# An antibody Fv against an ACT domain-containing protein

The starting design is an antibody Fv placed against an ACT domain-containing protein from a Gemmatimonadales bacterium. All structures and binding outcomes here come from computation, and none has been measured.

Target: MHAQYTVTALTEKENSSFLRLISAMGRHRIAIESYACSTSRSGATYKHVLTVRARPEGMRRAVKQIGGYVGVLGICYRGLEENANSEKAG

Starting design: VH: QVQLVESGGGLVKPGGSLRLSCAASGFTFSDYSMSWVRQAPGKGLEWVGRIKSKADGYTTDYAAPVKGRFTFSRDDSKNTLYLQMSSLKTEDTALYYCTTTNEWYGRLGNGLDYWGQGTLVTVSS VL: DIQMTQSPSSLSASVGDRVTITCRASQSISTNLNWYQQKPGKAPKFLIYAAEYLEGGVPSRFRGSGSGTDFTLTISSLQPEDFATYYCQQYNGNRYTFGQGTKVEIK

Folding the sequences together gives this model.
Amino acid sequence: MHAQYTVTALTEKENSSFLRLISAMGRHRIAIESYACSTSRSGATYKHVLTVRARPEGMRRAVKQIGGYVGVLGICYRGLEENANSEKAG
Amino acid sequence: QVQLVESGGGLVKPGGSLRLSCAASGFTFSDYSMSWVRQAPGKGLEWVGRIKSKADGYTTDYAAPVKGRFTFSRDDSKNTLYLQMSSLKTEDTALYYCTTTNEWYGRLGNGLDYWGQGTLVTVSS
Amino acid sequence: DIQMTQSPSSLSASVGDRVTITCRASQSISTNLNWYQQKPGKAPKFLIYAAEYLEGGVPSRFRGSGSGTDFTLTISSLQPEDFATYYCQQYNGNRYTFGQGTKVEIK
């Protein structure tokens, strides 16, 4: 039911973008396993990289909604296949 | 490590058929739209088409020169993308790449971010 | 379909030169434009998305700009590893199209 994802988001350089991103994950019942934030290579944005666990349908709904937020330039996700037949319980 | 490995290329006569495969690993294949892109020897890149993920209904879009002759399919349980080619023409001769598309939401849109090394299809008498 | 026309088709340049490549769409594509780099015998590499944003690992000497129909890729100081063919690609609808490519050669 739950799968692991890498989520990448590019946002404007504002403190509120971190807060809104994390709050959105909580509202969508997405469990955050790790979070890193850095300035993008261009220097114009924050790059947020998260490892999360979520239901596939919930993950898709969340990133579609987050992509529409003020200050979010874009968000994408990629499912992870860690090992053959390997599944992690949340 | 994301990997895409194409296979099934070879020599075929005009009017013939051929099926290409793309084996994927290192990511959750079922979450991605997949594209085929071809490159004739010494020429530029040409997008062949795209098959969307299960969540987007596996819908397909094809480039005009191949529509009606090429059919995309995927088997998410085997992490494999397929290209069925029929009524092949000499102008279909190319190196065929499979590629992934991230599902970016917002202003950034989609790119063809991972590429295989290609499989060569030669259509010649 | 949306036609993408690149200029020039090829150019010769020296290490350290500023290189500019243009891409023109037959209709407005907003900022729905990617750039790719391809070296001989290799698969293309995704370079720039949404006209201006660098993919991870891409050096800052690369810069994309433009919107609507006219787009530019600039390399501010050409390095030996930048000799390659560059392609623009639009994604404004259901059918993607590439420009014909611009080959950057050593002078």

Numbering is sequential along each chain, and binder residues are marked heavy or light. CDR-H3 runs along a target strand, making backbone hydrogen bonds to Leu73 and Ile75. Heavy Trp104 lies across the strands, while heavy Tyr105 reaches a neighboring helix. Heavy Asp56 and Asp113 form salt bridges with target Arg60 and Arg78, respectively. CDR-H1 meets target Arg78 and Gly79, and light Tyr49 and Tyr53 cover another edge of the site.

## The CDR-H3 tip and CDR-H1

Problem: Heavy Tyr105 hydrogen-bonds to target Arg60 and Ile75 and rests on Val63 and Lys64. Heavy Gly106 grazes target Gly67, and heavy Leu108 lies on Leu10, Leu73 and Gly74. Is heavy Tyr105→Lys + Gly106→Phe + Leu108→Gly an upgrade?

Solution: No, it is a predicted downgrade, with no reliable binding pose. A lysine near target Arg60 and Lys64 could be repelled, and a phenylalanine may not fit where glycine sits, but this round cannot separate the swaps.

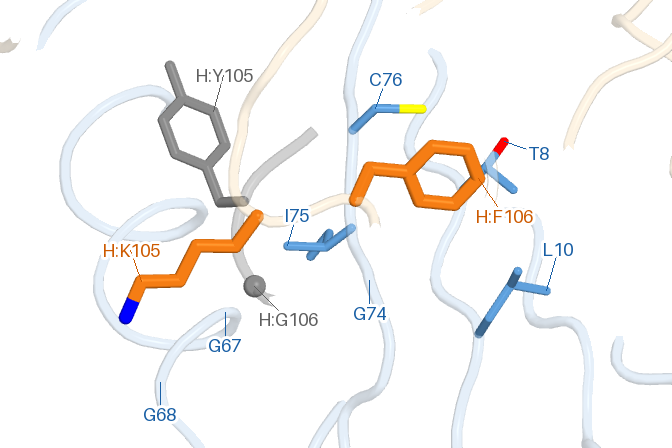
Heavy Tyr105→Lys + Gly106→Phe near target Gly67, Gly74 and Ile75, with old side chains gray, new ones orange and target residues blue. Here and below, any dashes link polar atoms that lie close in one sampled model; the text follows the consensus of the predictions, so the two can differ.

Problem: In CDR-H1, heavy Thr28 hydrogen-bonds to the backbone of target Gly79, and heavy Tyr32 bonds to and leans on Arg78. How does heavy Thr28→Ser + Tyr32→Thr affect affinity?

Solution: Predicted affinity increases, and both swaps are kept. Heavy Ser28 pairs backbone to backbone with target Gly79, while heavy Thr32 only brushes Arg78. Heavy Gly26 gains a bond to target Glu81, and heavy Tyr105 reaches Tyr77. Smaller side chains may let the loop settle closer.

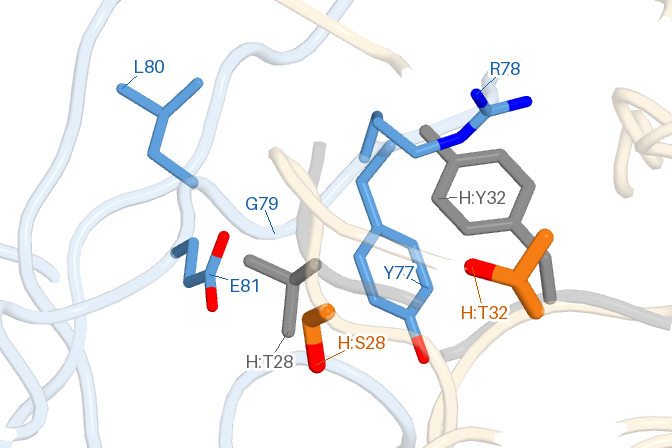
Heavy Thr28→Ser + Tyr32→Thr beside target Arg78, Gly79 and Glu81.

Problem: Heavy Leu108 covers target Leu10, Leu73 and Gly74, with a backbone bond to Leu73. Can heavy Leu108→Gly alone out-bind the best design so far?

Solution: No, it ties in the prediction, and leucine stays. Glycine makes no lasting contact, but heavy Arg107 gains a backbone bond to target Gly74, and light Glu52 bonds to Ser42. These may offset the lost packing.

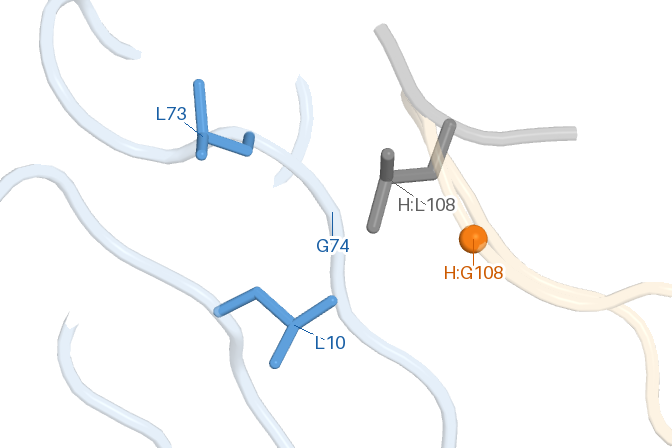
Heavy Leu108→Gly beside target Leu10, Leu73 and Gly74.

Problem: Heavy Ser28 sits against target Gly79, their backbones hydrogen-bonded. Is binding worse or better with heavy Ser28→Pro?

Solution: Much worse, as modelled, and no dependable pose emerges. Proline lacks a backbone NH and restricts the loop's shape, either of which could spoil that pairing.

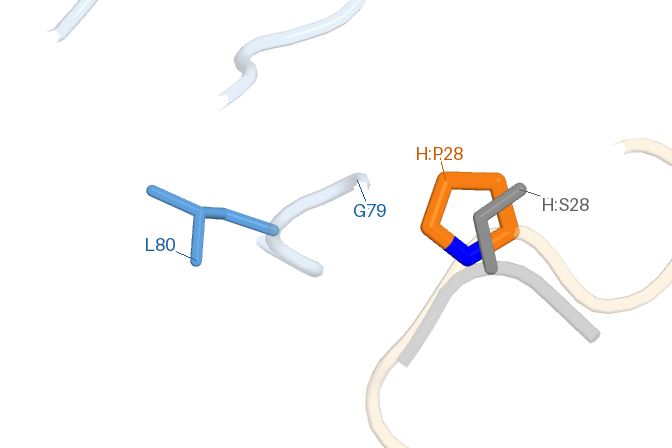
Heavy Ser28→Pro beside target Gly79 and Leu80.

## The helix face and its surroundings

Problem: Heavy Tyr105 nestles against target Val63, Lys64 and Tyr77, and its backbone bonds to Ile75. Does heavy Tyr105→Leu reduce affinity?

Solution: Yes, predicted affinity falls sharply, and the complex has no convincing pose. Hydrophobicity alone seems insufficient here: a short, branched leucine probably cannot fill the space a flat ring occupies.

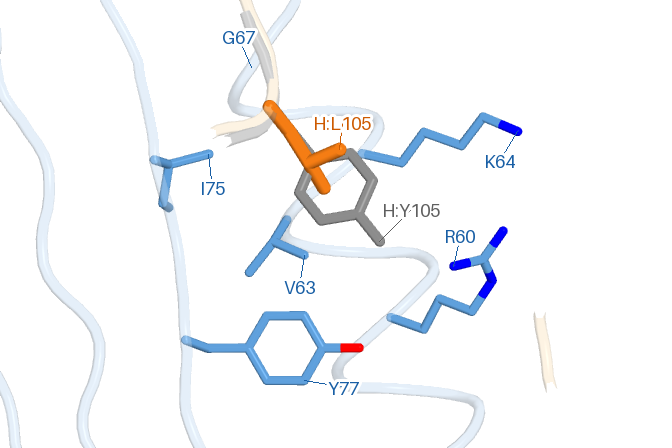
Heavy Tyr105→Leu among target Val63, Lys64, Ile75 and Tyr77.

Problem: Heavy Asp56 forms a salt bridge with target Arg60, heavy Tyr105 lies against the helix, and light Glu52 skims Ser42. What does heavy Asp56→Ile + heavy Tyr105→Leu + light Glu52→Arg do to the strength of the complex?

Solution: It greatly weakens the modelled complex, again leaving the pose uncertain. Isoleucine cannot make the salt bridge, but the leucine swap is damaging by itself, so little can be learned about the other two.

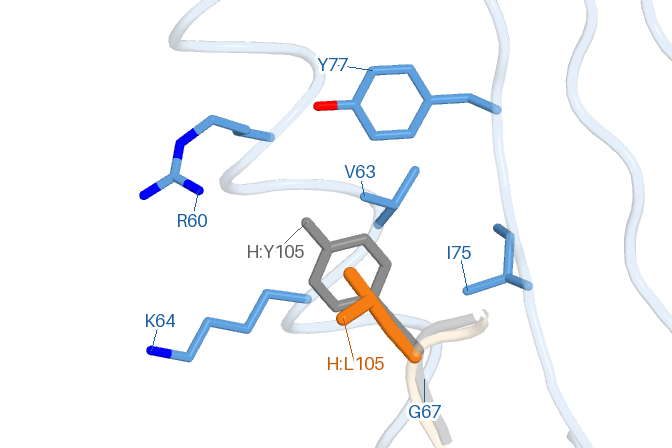
Heavy Tyr105→Leu with target Arg60, Val63, Lys64 and Tyr77.

Problem: Heavy Phe27 rests on target Arg78, heavy Tyr105 touches Val63, Lys64 and Tyr77, and heavy Asn110 has no consistent target contact. Is heavy Phe27→Met + Tyr105→Phe + Asn110→Asp an upgrade?

Solution: Yes, a large predicted upgrade, and all three swaps carry forward. Heavy Phe105 keeps the tyrosine's contacts and adds packing on target Arg60. Heavy Met27 just grazes target Glu81, and heavy Asp110 stays out of contact. Light Tyr49 and Glu52 gain bonds to target Lys47 and Ser42. A ring without a hydroxyl may sit better against the helix, though no swap can be credited alone.

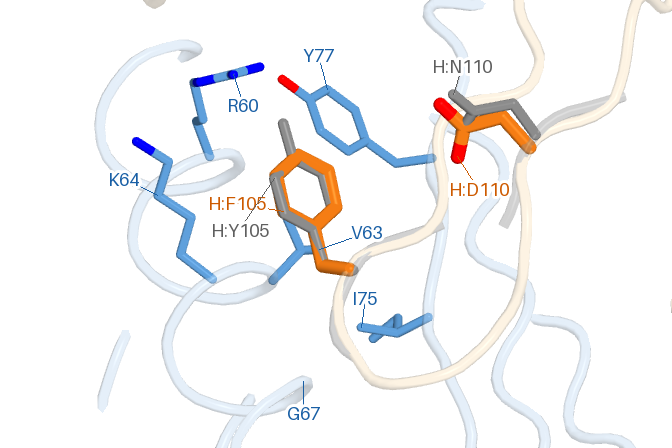
Heavy Tyr105→Phe + Asn110→Asp, with target Arg60, Val63, Lys64 and Tyr77.

Problem: Heavy Gly106, in CDR-H3, lightly touches target Gly67, Leu73 and Gly74. What effect does heavy Gly106→Ala have on affinity?

Solution: Computed affinity decreases steeply. The new methyl group presses on target Gly67. There is probably too little room between helix and strand, or the loop needs a bend that only glycine makes easily.

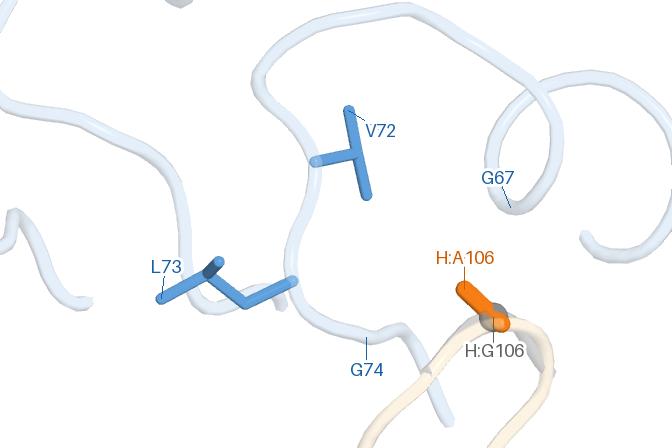
Heavy Gly106→Ala beside target Gly67, Val72, Leu73 and Gly74.

## The charged rim and the strand surface

Problem: In CDR-H1, heavy Gly26 skims target Glu82, and heavy Thr32 skims Arg78. Can heavy Gly26→Ser + Thr32→Ser out-bind the best design so far?

Solution: No, it is predicted to fall far short. Heavy Ser32 gains a hydrogen bond to target Arg78, heavy Ser26 brushes Glu81, and light Tyr49 loses its bond to Lys47. These contacts do not readily explain so large a drop.

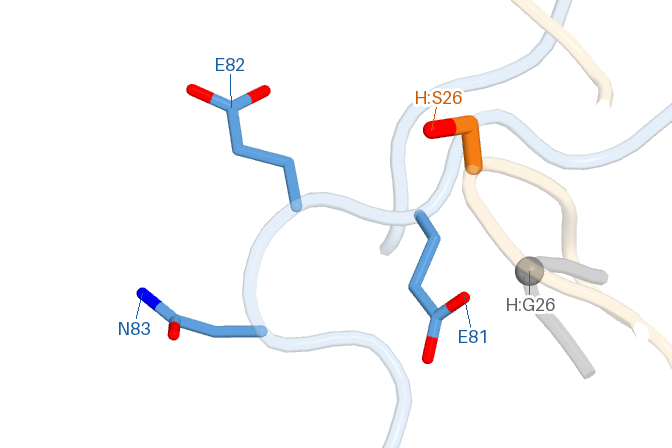
Heavy Gly26→Ser near target Glu81, Glu82 and Asn83.

Problem: Heavy Leu108 lies on target Leu10, Leu73 and Gly74, while the framework residue light Tyr49 hydrogen-bonds to Lys47. Is binding worse or better with heavy Leu108→Tyr + light Tyr49→Gly?

Solution: Far worse, by prediction. Heavy Tyr108 keeps the leucine's contacts, but light Gly49 loses hold of the target. Removing the light-chain ring is a plausible cause, though the added bulk at heavy 108 could contribute.

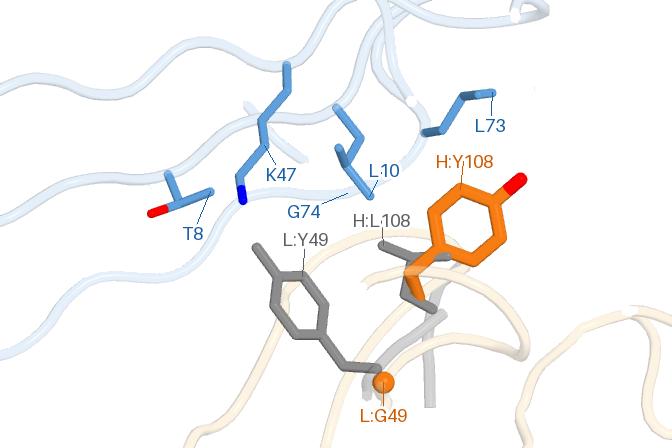
Heavy Leu108→Tyr + light Tyr49→Gly near target Leu10, Lys47 and Leu73.

Problem: Heavy Glu103, in CDR-H3, makes only glancing contact with target Arg60, Ile75 and Cys76. Does heavy Glu103→Lys reduce affinity?

Solution: Yes, modelled affinity drops a great deal. The lysine puts a positive charge close to target Arg60, and light Tyr49 loses its bond to Lys47. Repulsion likely replaces attraction, which suggests that charge matters even with little direct contact.

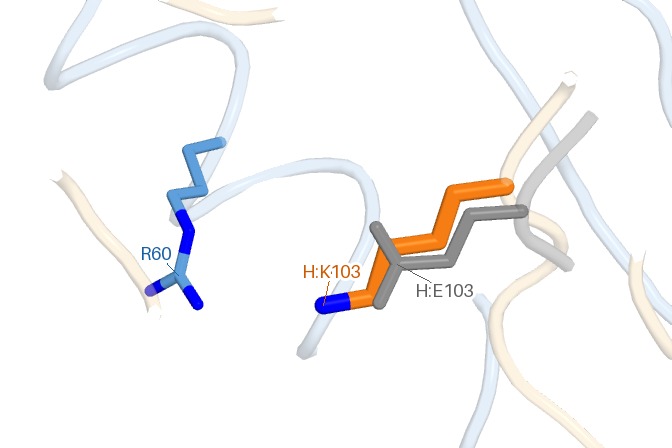
Heavy Glu103→Lys beside target Arg60.

Problem: Heavy Thr32 brushes target Arg78, heavy Ser53 brushes Arg60, and heavy Leu108 has both packing and a backbone bond with Leu73. What does heavy Thr32→Glu + Ser53→Gln + Leu108→Trp do to the strength of the complex?

Solution: It weakens the predicted complex. Heavy Glu32 forms a salt bridge with target Arg78, and heavy Gln53 leans on Arg60. However, heavy Trp108 lacks the backbone bond, heavy Lys52 comes close to the like-charged target Arg60, and light Tyr49 releases Lys47. The larger side chains may shift the fit enough to outweigh the new bridge.

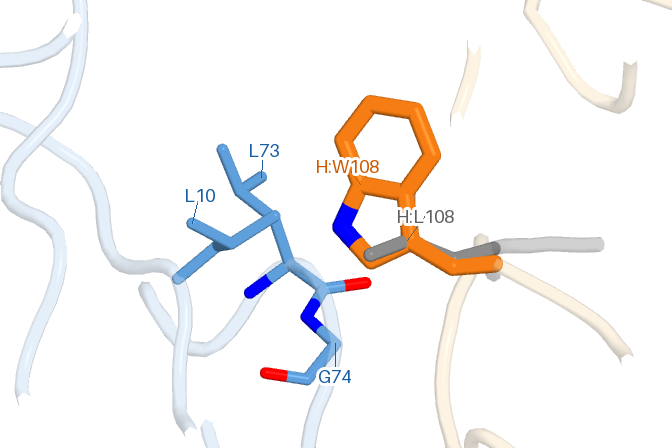
Heavy Leu108→Trp over target Leu10, Leu73 and Gly74.

Problem: Heavy Asn102, in CDR-H3, sits just within reach of target Cys76 and Arg78. Is heavy Asn102→Arg an upgrade?

Solution: Yes, it is a predicted upgrade and joins the best design so far. The arginine lies against target Cys76. Farther away, heavy Gly26 bonds to target Glu82, and the framework residues heavy Asp76 and Asn79 bond to Asn83. The longer side chain probably improves packing, though its link to those distant bonds is unclear.

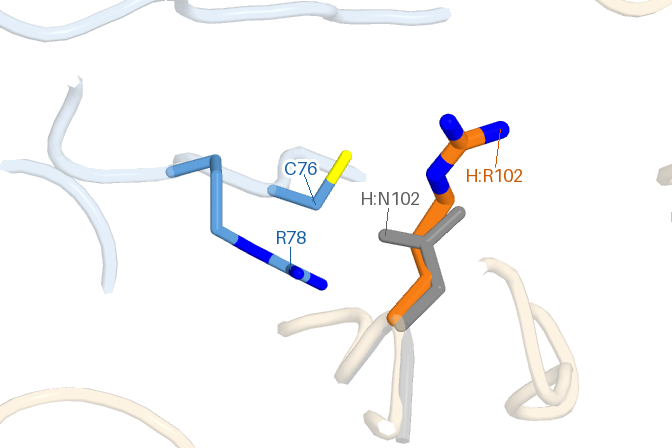
Heavy Asn102→Arg beside target Cys76 and Arg78.

Problem: Heavy Glu103 lies at the fringe of target Arg60, Ile75 and Cys76, and heavy Leu108 covers Leu10, Leu73 and Gly74. How does heavy Glu103→Tyr + Leu108→Asn affect affinity?

Solution: Predicted affinity decreases greatly. Heavy Tyr103 no longer touches target Arg60. Heavy Asn108 adds a bond to the backbone of target Leu73 but leaves Leu10, and CDR-H1 loses several bonds. Losing the negative charge near target Arg60 would fit the earlier lysine result, but a polar group on the hydrophobic patch could also be costly.

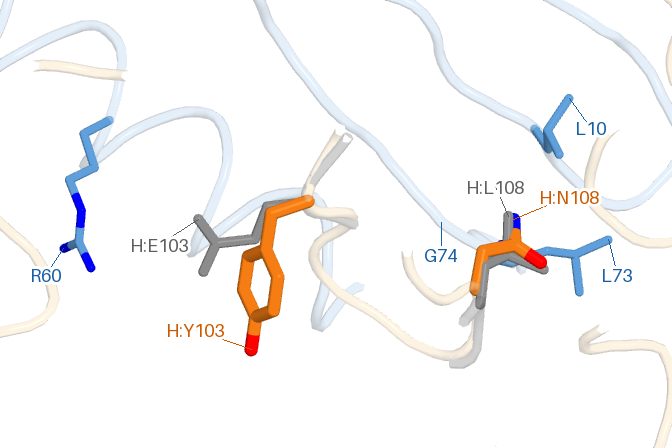
Heavy Leu108→Asn + Glu103→Tyr with target Leu10, Arg60, Leu73 and Gly74.

## The light-chain edge and the heavy-chain loops

Problem: Heavy Met27 grazes target Gly79, Glu81 and Glu82, and heavy Ser30 bonds to Asn83. Light Tyr53 rests on target Leu10, Ser40 and Lys47 and bonds to Thr45. Can heavy Met27→Pro + heavy Ser30→Thr + light Tyr53→Met out-bind the best design so far?

Solution: No, the prediction is a tie, and none of the swaps is kept. Light Met53 preserves the packing without the hydrogen bond. Heavy Pro27 barely meets the target, heavy Thr30 loses contact, and heavy Gly26 and Ser28 lose their backbone bonds. Those polar contacts may be individually modest, or their loss may be offset in ways the contacts do not show.

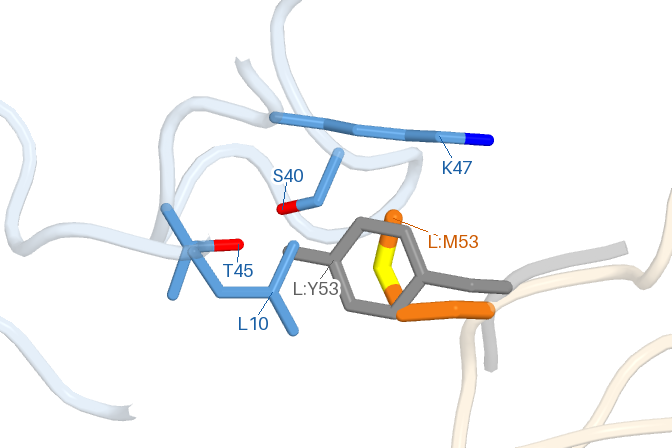
Light Tyr53→Met among target Leu10, Ser40, Thr45 and Lys47.

Problem: Heavy Ser30 bonds to target Asn83, heavy Trp104 spans Thr8, Leu10 and Gly74 through Cys76, and light Tyr53 touches Leu10, Ser40, Thr45 and Lys47. Is binding worse or better with heavy Ser30→Asp + heavy Trp104→Tyr + light Tyr53→Leu?

Solution: Predicted binding is much worse. Heavy Asp30 makes no stable contact, heavy Tyr104 misses target Thr8, and light Leu53 retains only Leu10. The framework bonds to target Asn83 also disappear. Reduced coverage of the strands is a likely cause, but the swaps cannot be judged separately.

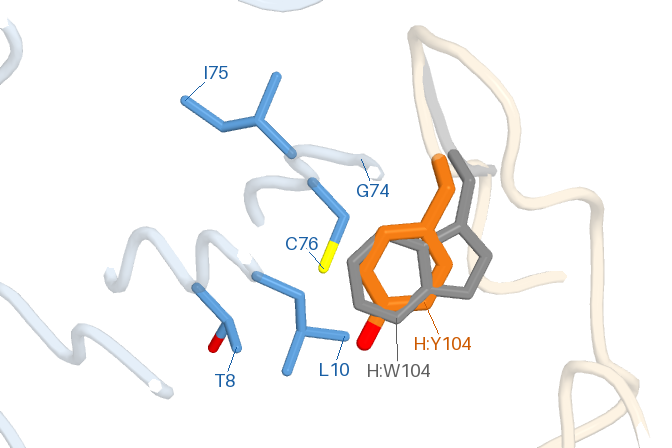
Heavy Trp104→Tyr over target Thr8, Leu10, Gly74, Ile75 and Cys76.

Problem: Heavy Phe105 sits against target Arg60, Val63, Lys64 and Tyr77, and heavy Gly106 passes close to Gly67. Does heavy Phe105→Ala + Gly106→Leu reduce affinity?

Solution: Yes, affinity is expected to fall heavily. Heavy Ala105 retains only target Val63 and the backbone bond to Ile75, while heavy Leu106 pushes against Gly67. The pair probably empties a space that suits a ring and crowds one that suits glycine, in line with the single swaps at both positions.

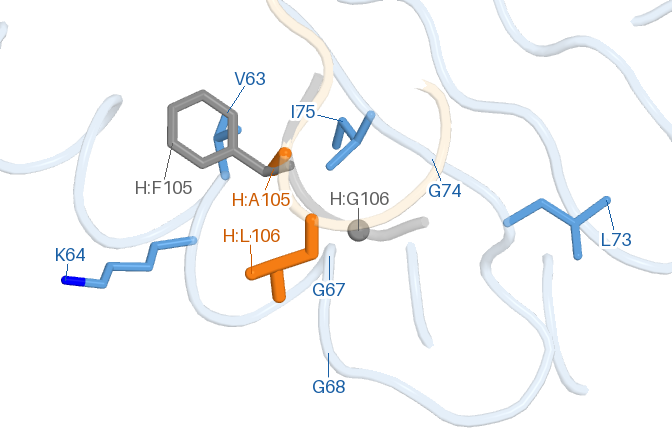
Heavy Phe105→Ala + Gly106→Leu near target Val63, Lys64, Gly67 and Ile75.

## What the target wants

The best design overall carries heavy Phe27→Met + Thr28→Ser + Tyr32→Thr + Asn102→Arg + Tyr105→Phe + Asn110→Asp. It is predicted to bind far better than the start, with a confidently modelled interface.

Its sequence: VH: QVQLVESGGGLVKPGGSLRLSCAASGMSFSDTSMSWVRQAPGKGLEWVGRIKSKADGYTTDYAAPVKGRFTFSRDDSKNTLYLQMSSLKTEDTALYYCTTTREWFGRLGDGLDYWGQGTLVTVSS VL: DIQMTQSPSSLSASVGDRVTITCRASQSISTNLNWYQQKPGKAPKFLIYAAEYLEGGVPSRFRGSGSGTDFTLTISSLQPEDFATYYCQQYNGNRYTFGQGTKVEIK

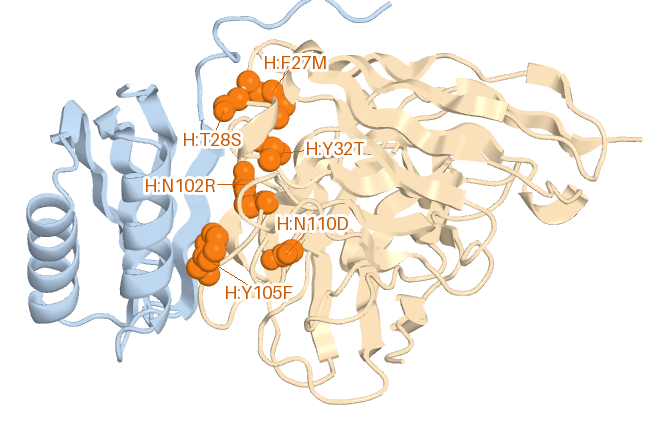
The whole final complex, with the target pale blue, the binder pale orange and the side chains that differ from the start as orange spheres.

The predictions favor a CDR-H3 that pairs with the backbone of target Leu73 and Ile75. They favor an aromatic ring at heavy 105 against the helix, phenylalanine in the best design, followed by glycine at heavy 106. Arginine improves on asparagine at heavy 102, beside target Cys76. The broad ring of heavy Trp104 appears worth keeping, although it is never changed alone. Heavy 108 tolerates glycine, while designs with aromatic or polar replacements, always among other swaps, fare worse.

Around this core, the favored design keeps acidic groups near the target's arginines: heavy Asp56 and Glu103 by Arg60, and heavy Asp113 by Arg78. It has small residues at heavy 28 and 32, letting CDR-H1 follow the target chain from Gly79 onward. Light Tyr49 bonds to target Lys47, and light 53 covers Leu10, Ser40 and Lys47, apparently as well with methionine as with tyrosine.

The predictions argue against proline at heavy 28, a positive charge at heavy 103, loss of the ring at heavy 105 and any side chain at heavy 106. They also give no reason to add a hydrogen bond or salt bridge at the expense of the surrounding fit.